The target was a Relaxase/Mobilisation nuclease domain-containing protein from Rhodobacterales, and the binder was a 69-residue minibinder. Everything I describe, structures and outcomes alike, was computed by a structure prediction model; nothing was measured at the bench.

Target sequence: MILKAKERGNAPQLGRYLLAMRDNEHVELHEVRGFISDDLVGAFGEADAIAKGTRCEKYLFSMSFNPPEDVNASIEDFEDAIRKVEEKMGLENQPRAIVFHEKDGRRHAHAVWSRIDSERMRALNARGSREALGG

Starting design: MDDVEFVFDDEDVEVVIDLDLDAFIHVDFHPPDKSGGISFKEFIDALLERLDPVMEVMAEADEEEEEEE

In silico complex, binder last:
């Protein structure tokens, strides 16, 4: 099944969406890293505020992880997957948040990173050689 | 290409890149409902191989923003 992240919104709206305990899901905020706030809505509000000091329009990178129904992925498995993705994308030093959703014994993860290098006030990108940057 | 949805699909892994969102680049990693004996780690390895197009989309979007100065 394809999860379509189609909702138009900003960082605070995404935070409220990810934390919404719908009638049929259990939601756990697993991690908020690199933000002053320790809650998701506050953290994403920080990301939005920082991005307003830049020209970057799409300042978050968001990924959902939906393993097959017959695969038992532990929290540690999801954490390892998220780490591999951020290493590949060059985001391992960036603020991030991790939310788990569980329904009917199936767990899926949402990970969201800020793409803004707050020291340079610009988006991280791979416009150089990827082999030189991805390491 | 602000509102374009890209879908990368093959028999074992579907990666959806959604650029319709105002503030995010979103990737939906969605393998088949049944693993066919493939481990979660193997699906993640396949995902990692498919992230190169995502990185190109991100780099192109960033270049467009810089050129519009």
């Amino acid at each position: 099944m394809i999860l379509k992240a189609k909702e138009r919104g900003n960082a605070p709206q995404l935070g409220r969406y990810l934390l919404a305990m719908r009638d049929n899901e259990h939601v756990e905020l697993h991690e908020v890293r690199g933000f002053i706030s320790d809650d998701l809505v506050g953290a994403f509000g920080e990301a939005d505020a920082i991005a307003k000091g830049t020209r970057c329009e799409k300042y978050l990178f968001s990924m959902s992880f939906n393993p097959p129904e017959d695969v038992n992925a532990s929290i540690e498995d999801f954490e390892d997957a998220i780490r591999k993705v951020e290493e590949k994308m060059g985001l391992e030093n960036q603020p991030r948040a991790i939310v788990f959703h569980e329904k009917d014994g199936r767990r899926h993860a949402h990970a969201v990173w800020s793409r803004i290098d707050s020291e340079r006030m610009r988006a991280l990108n791979a416009r150089g050689s990827r082999e030189a940057l991805g390491g | 290409m602000d509102d374009v949805e890209f879908v990368f699909d093959d028999e074992d892994v579907e990666v959806v890149i959604d650029l319709d969102l105002d503030a995010f680049i979103h990737v939906d990693f969605h393998p088949p409902d049944k693993s066919g004996g493939i481990s979660f780690k193997e699906f993640i390895d396949a995902l990692l191989e498919r992230l190169d197009p995502v990185m190109e989309v991100m780099a192109e979007a960033d270049e467009e923003e810089e050129e519009e100065e």

The starting design met the target in two ways. Its third strand, F24 to P31, paired backbone to backbone with the target's strand from L60 to N66. Its long helix lay across the target's F65, F78, A81, V85, K88 and M89, using F40, I44, L48, L51 and M55. Loops at either end reached the target's K58 and D70. Substitutions were tried on the best design so far, which I'll call the incumbent.

## Design 1: E65W

E65 sat late in the binder's helix, with its negative charge close to the target's E57. Predicted affinity for the target after E65W was unchanged, so the incumbent stayed. W65 lay against the target's R55, C56 and A123, while the binder's H30 lost its contact with N66. Perhaps the new aromatic contact and the lost one offset each other.

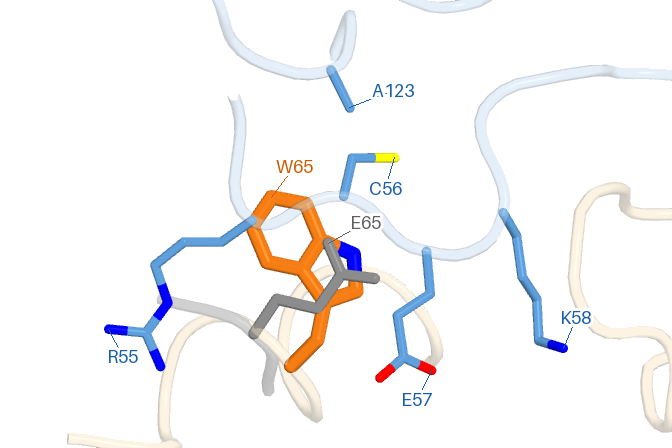
Close-up of E65W, with the old side chain in gray, the new one in orange and the target's R55, C56, E57, K58 and A123 in blue. These views use one predicted model apiece and draw its polar contacts as dashes; the text goes by what most predictions agree on, which may be fewer bonds.

## Design 2: P32G and F43W

P32, in a binder loop, only grazed the target's P68. F43, on the helix, rested on that same proline. Together, the two substitutions were predicted to stabilize the complex, and this design became the incumbent. W43 now covered the target's F65, N66, P67 and P68. G32 made no lasting contact, and the backbone of G37 hydrogen-bonded to D70. Tryptophan's larger aromatic surface probably suited this proline-rich patch, though the pair was never split.

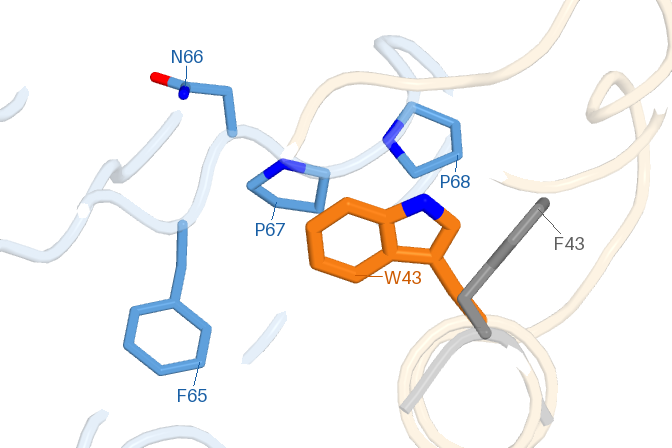
Close-up of F43W beside the target's F65, N66, P67 and P68.

## Design 3: A23P

A23 led into the binder's pairing strand. Its backbone bonded with that of the target's G9, Y59 and L60, and its side chain touched N10 and Y59. A23P was evaluated for its effect on binding, and the predicted call was neutral; the incumbent stayed. P23 kept the backbone bonds to Y59 and L60, lost the one to G9, and touched L14. Nearby, D22 gained a salt bridge with K58 but sat close to E57, while L21 lost its backbone bond to K58. Gains and losses may simply have balanced.

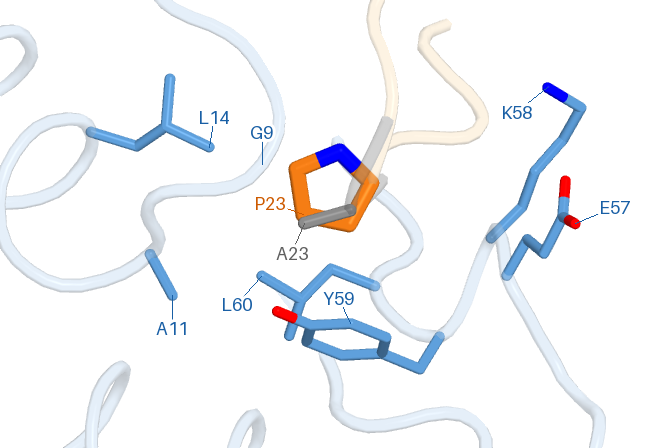
Close-up of A23P near the target's G9, A11, L14, E57, K58, Y59 and L60.

## Design 4: D20M

D20, a loop residue on the binder, made slight contact with the target's K6 and R8. Predicted affinity after D20M was reduced, and the incumbent stayed. M20 merely brushed K58. Around it, L21 and F24 came away from the target's G9, and D22 lost its backbone bond there. One likely reason is charge: methionine offers nothing negative to two basic residues.

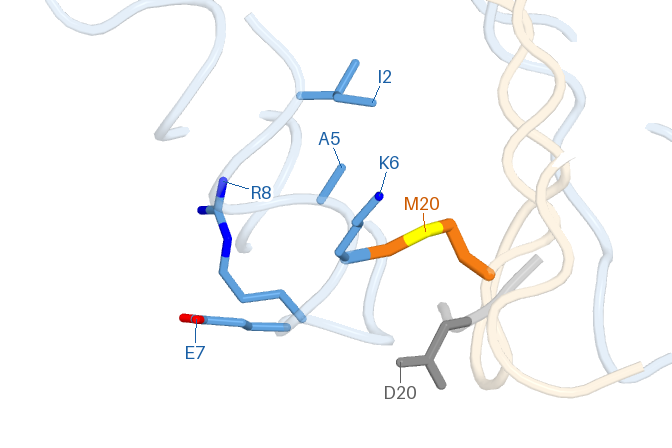
Close-up of D20M near the target's I2, A5, K6, E7 and R8.

## Design 5: F29L and L47Q

F29, on the binder's pairing strand, touched the target's M63, and its backbone bonded with S64 and N66. L47, on the helix, pressed against F65. The pair was predicted to destabilize the complex strongly, so the incumbent stayed. L29 kept the backbone bonds and touched M63 and F65, but Q47 found no stable partner. The whole pose shifted, and W43 also lost F65. A polar amide facing a greasy phenylalanine is a plausible cause, but this design couldn't separate the two substitutions.

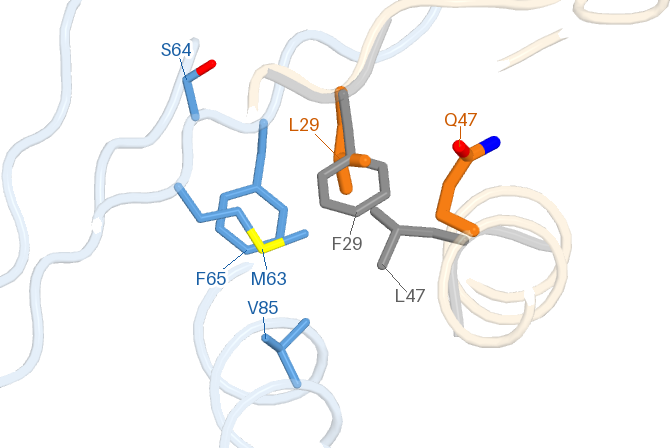
Close-up of F29L and L47Q near the target's M63, S64, F65 and V85.

## Design 6: E65D

Back to the binder's E65. In the incumbent its side chain hydrogen-bonded to the backbone of the target's E57 and K58, despite the like charge of E57. The predicted call on E65D was neutral, and the incumbent stayed. D65 kept only the awkward proximity to E57, and E56 lost a salt bridge with R127. Aspartate is shorter, which probably explains the lost reach; those contacts seem to have counted for little.

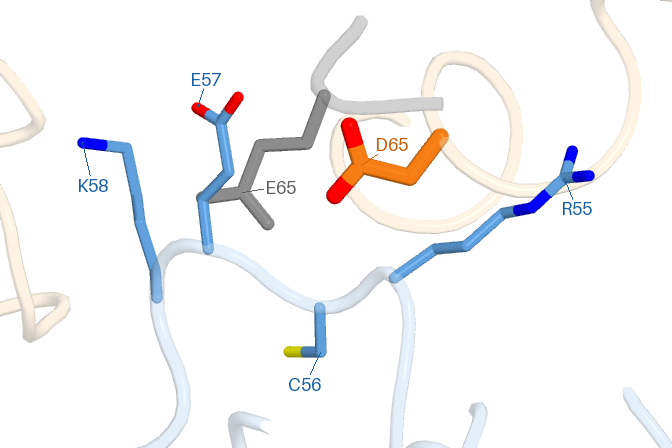
Close-up of E65D near the target's R55, C56, E57 and K58.

## Design 7: F29A and E65Q

Here F29, touching the target's M63, and E65, bonded to the backbone of E57 and K58, changed together. Predicted affinity after the pair was unchanged, and the incumbent stayed. A29 lost M63 but held its backbone bonds to S64 and N66; Q65 just grazed R55. The binder's V27 and L47 both picked up M63, which may have made up for the smaller side chain at 29.

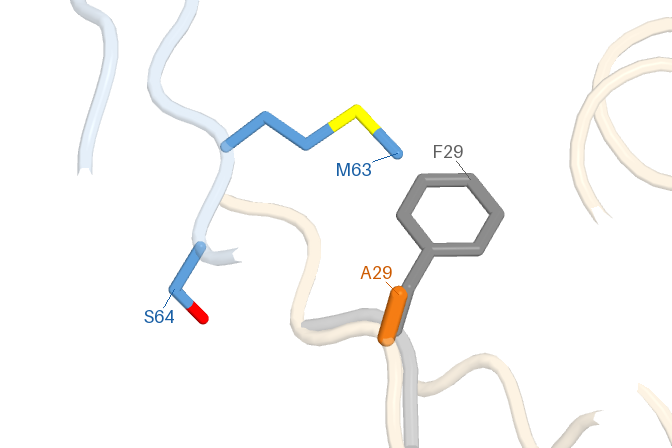
Close-up of F29A near the target's M63 and S64.

## Design 8: L47E

This design changed L47 alone, the helix residue resting on the target's F65. L47E was predicted to destabilize the complex strongly, and the incumbent stayed. The model couldn't place the new side chain reliably, so there were no new contacts to read. The likely reason is a negative charge put where the target offers an aromatic, water-avoiding surface.

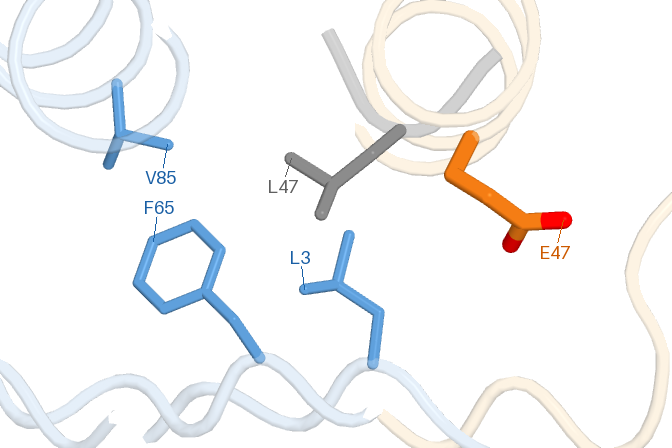
Close-up of L47E near the target's L3, F65 and V85.

## Design 9: A23H and W43S

A23 held the target's G9, Y59 and L60 through its backbone, while W43 covered F65, N66, P67 and P68. The predicted call on the pair was unfavorable, and the incumbent stayed. H23 gained a side-chain hydrogen bond to the backbone of E57 but lost G9, and neighboring L21, D22 and F24 lost G9 too. S43 made no lasting contact. Serine is probably too small and polar to replace tryptophan there, though the histidine may have contributed.

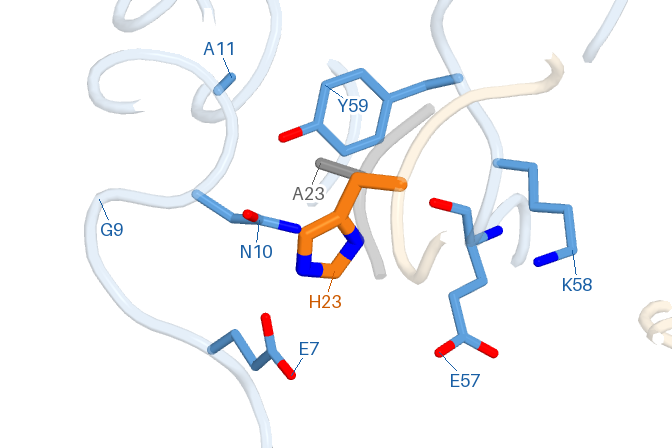
Close-up of A23H near the target's E7, G9, N10, A11, E57, K58 and Y59.

## Design 10: F29V

Now F29, next to the target's M63, changed by itself. Predicted affinity after F29V improved, and this design became the incumbent. V29 kept every contact F29 had: M63, plus the backbone bonds with S64 and N66. The binder's V27 also reached M63, but it had done so beside A29 with no predicted gain, so the contacts don't really explain this result.

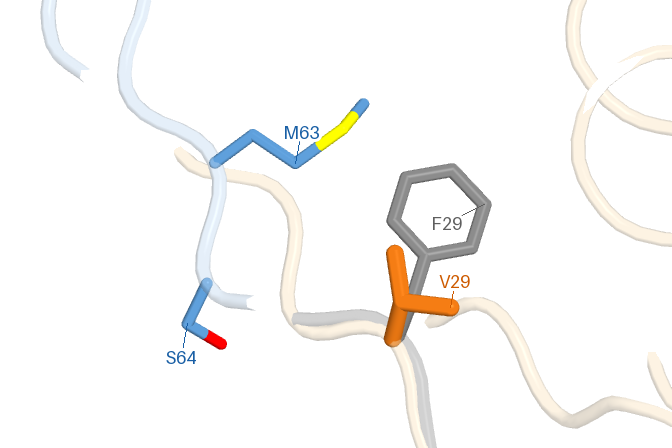
Close-up of F29V near the target's M63 and S64.

## Design 11: D22E and E69M

D22, in the loop before the pairing strand, lay loosely near the target's R8, G9, E57 and K58. E69, the binder's last residue, brushed R55. The pair was predicted to leave the complex unchanged, and the incumbent stayed. E22 touched G9 and bonded to it through its backbone, and M69 settled against R55. Perhaps methionine added contact but gave the arginine no polar partner.

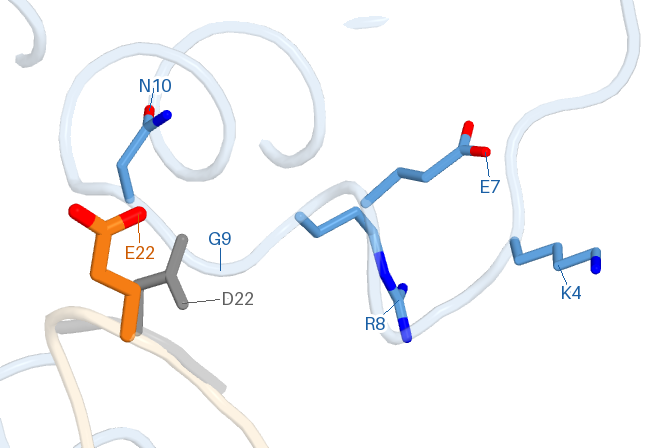
Close-up of D22E near the target's K4, E7, R8, G9 and N10.

## Design 12: D28N

D28, on the pairing strand, hydrogen-bonded to the target's S64. The predicted call on D28N was neutral, and the incumbent stayed. N28 kept that hydrogen bond, while M55, over on the helix, lost R127. Asparagine is close to aspartate in size and still polar, so the swap probably cost little.

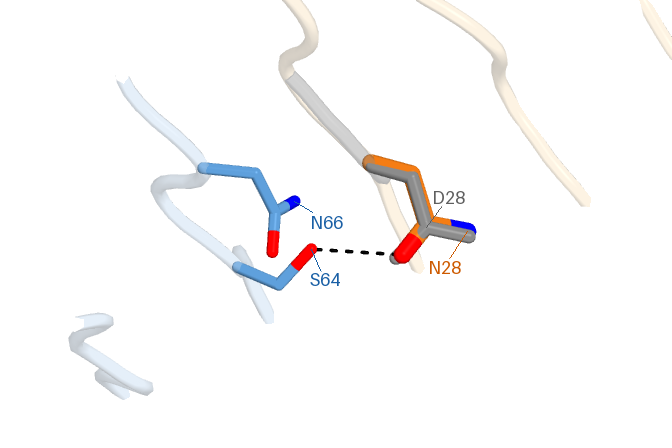
Close-up of D28N near the target's S64 and N66.

## Design 13: F24A and H30A

These two sat at opposite ends of the pairing strand. F24 filled a greasy spot among the target's L14, F44 and L60; H30 rested on N66. Predicted affinity after the pair was greatly reduced, and the incumbent stayed. A24 kept only L60, and A30 only skimmed N66. Lost hydrophobic bulk at 24 is a reasonable suspect, though the pair doesn't prove it.

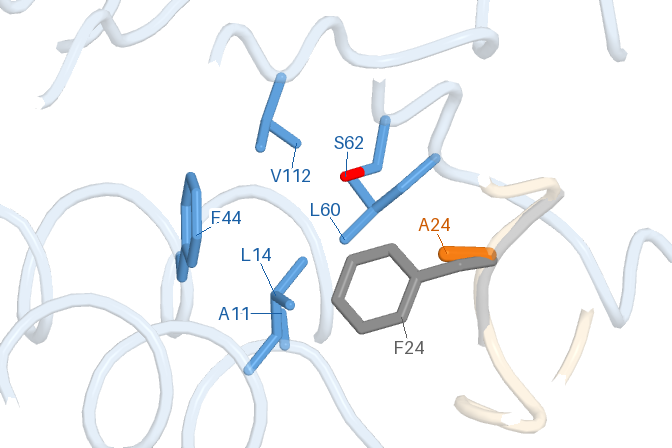
Close-up of F24A near the target's A11, L14, F44, L60, S62 and V112.

## Design 14: E69Q

E69 again, grazing the target's R55. E69Q was predicted to stabilize the complex, and this design became the incumbent. The side chain of Q69 hydrogen-bonded to R55, including its backbone, and lay against it. Elsewhere, A59 touched R127 and E63 formed a salt bridge with it, while M55 let it go. The neutral, polar amide probably helped by bonding where methionine had only made contact.

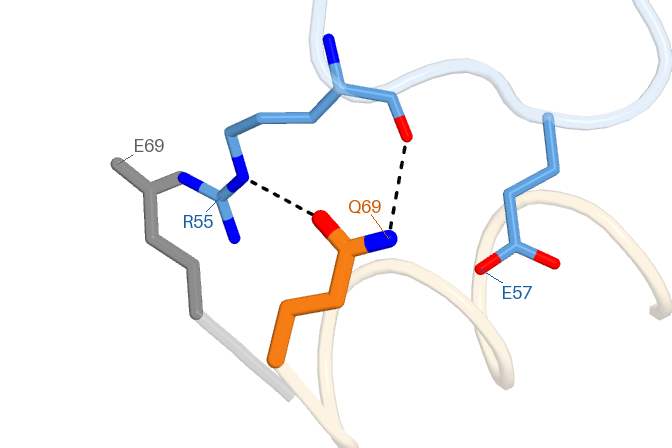
Close-up of E69Q near the target's R55 and E57, with the old binder laid onto the new pose.

## Design 15: I25L and E63D

I25, on the pairing strand, touched the target's K58 and F61. E63, on the helix, held a salt bridge with R127. The predicted call on the pair was unfavorable, and the incumbent stayed. L25 kept its backbone bonds to L60 and S62 but traded F61 for R115. D63 lost its salt bridge, probably because aspartate is shorter, and Q69 lost its hydrogen bonds to R55. Which substitution did the harm is unresolved.

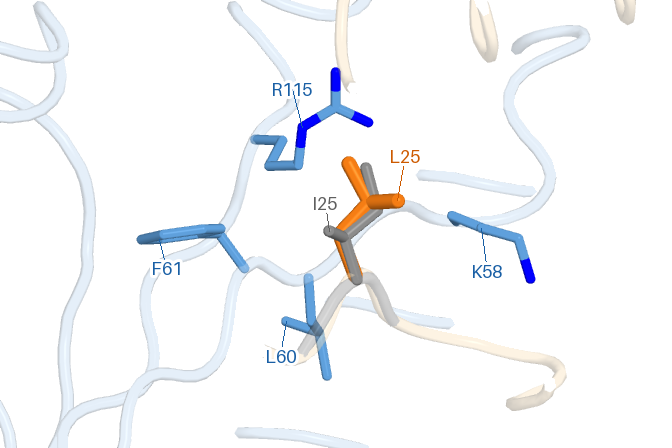
Close-up of I25L near the target's K58, L60, F61 and R115.

## Design 16: H30K and V54M

H30 rested on the target's N66, and V54, on the helix, just met M89. Predicted affinity after the pair was unchanged, and the incumbent stayed. K30 only skimmed N66. M54, longer and still hydrophobic, reached F61, M63 and M89, but M55 lost K88 and M58 lost R115. The new contacts may have been cancelled by the lost ones.

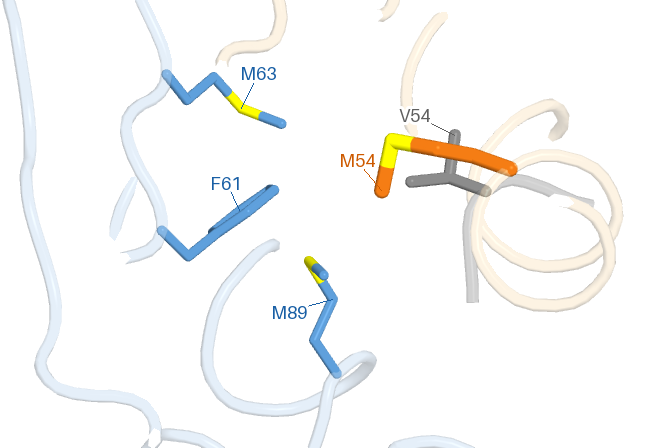
Close-up of V54M near the target's F61, M63 and M89.

## Design 17: F40I and M58A

F40, near the start of the helix, filled a pocket formed by the target's P67, V71, A73, D77, F78 and A81. M58, further along, covered F61, M89 and R115. The pair was predicted to destabilize the complex strongly, and the incumbent stayed. I40 kept only V71, A73 and D77, and A58 hardly met A126. I44 lost F65 and L51 lost M89 as well. Both replacements are smaller, so lost hydrophobic coverage is the likely cause, with the shares unknown.

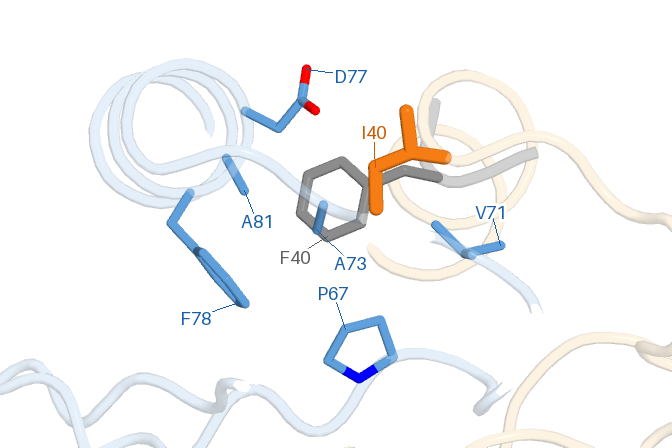
Close-up of F40I near the target's P67, V71, A73, D77, F78 and A81.

## The best design

The overall best was the design reached with E69Q, carrying P32G, F43W, F29V and E69Q. It was predicted to bind far better than the starting design.

Best design: MDDVEFVFDDEDVEVVIDLDLDAFIHVDVHPGDKSGGISFKEWIDALLERLDPVMEVMAEADEEEEEEQ

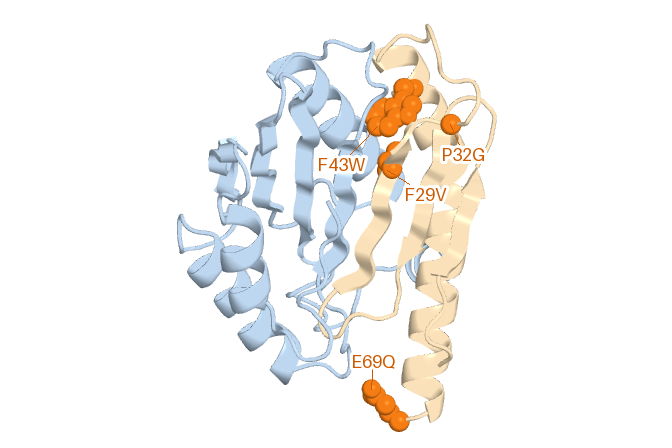
The whole final complex, with the target in pale blue, the binder in pale orange and the side chains that differ from the start as orange spheres.

## What this target wants

The predictions favor a strand pairing with the target's L60 to N66, and a helix that keeps its greasy face on the target. The clearest single position is 47: keep it hydrophobic against F65, since glutamate alone was predicted to be very damaging. At 43, a broad aromatic looks best over F65 to P68, though both tests there were paired. Large hydrophobics at 24, 40 and 58 also look worth keeping, with the same caution.

On the strand, valine was the best choice seen at 29. At the binder's end, glutamine at 69 suited R55. An acidic residue at 20 seems to suit the basic K6 and R8, and E63 may help through R127. Position 65 tolerated every change tried, and D28N and A23P cost nothing. What to avoid, then, is charge against F65, and probably shrinking the side chains that fill the greasy patches.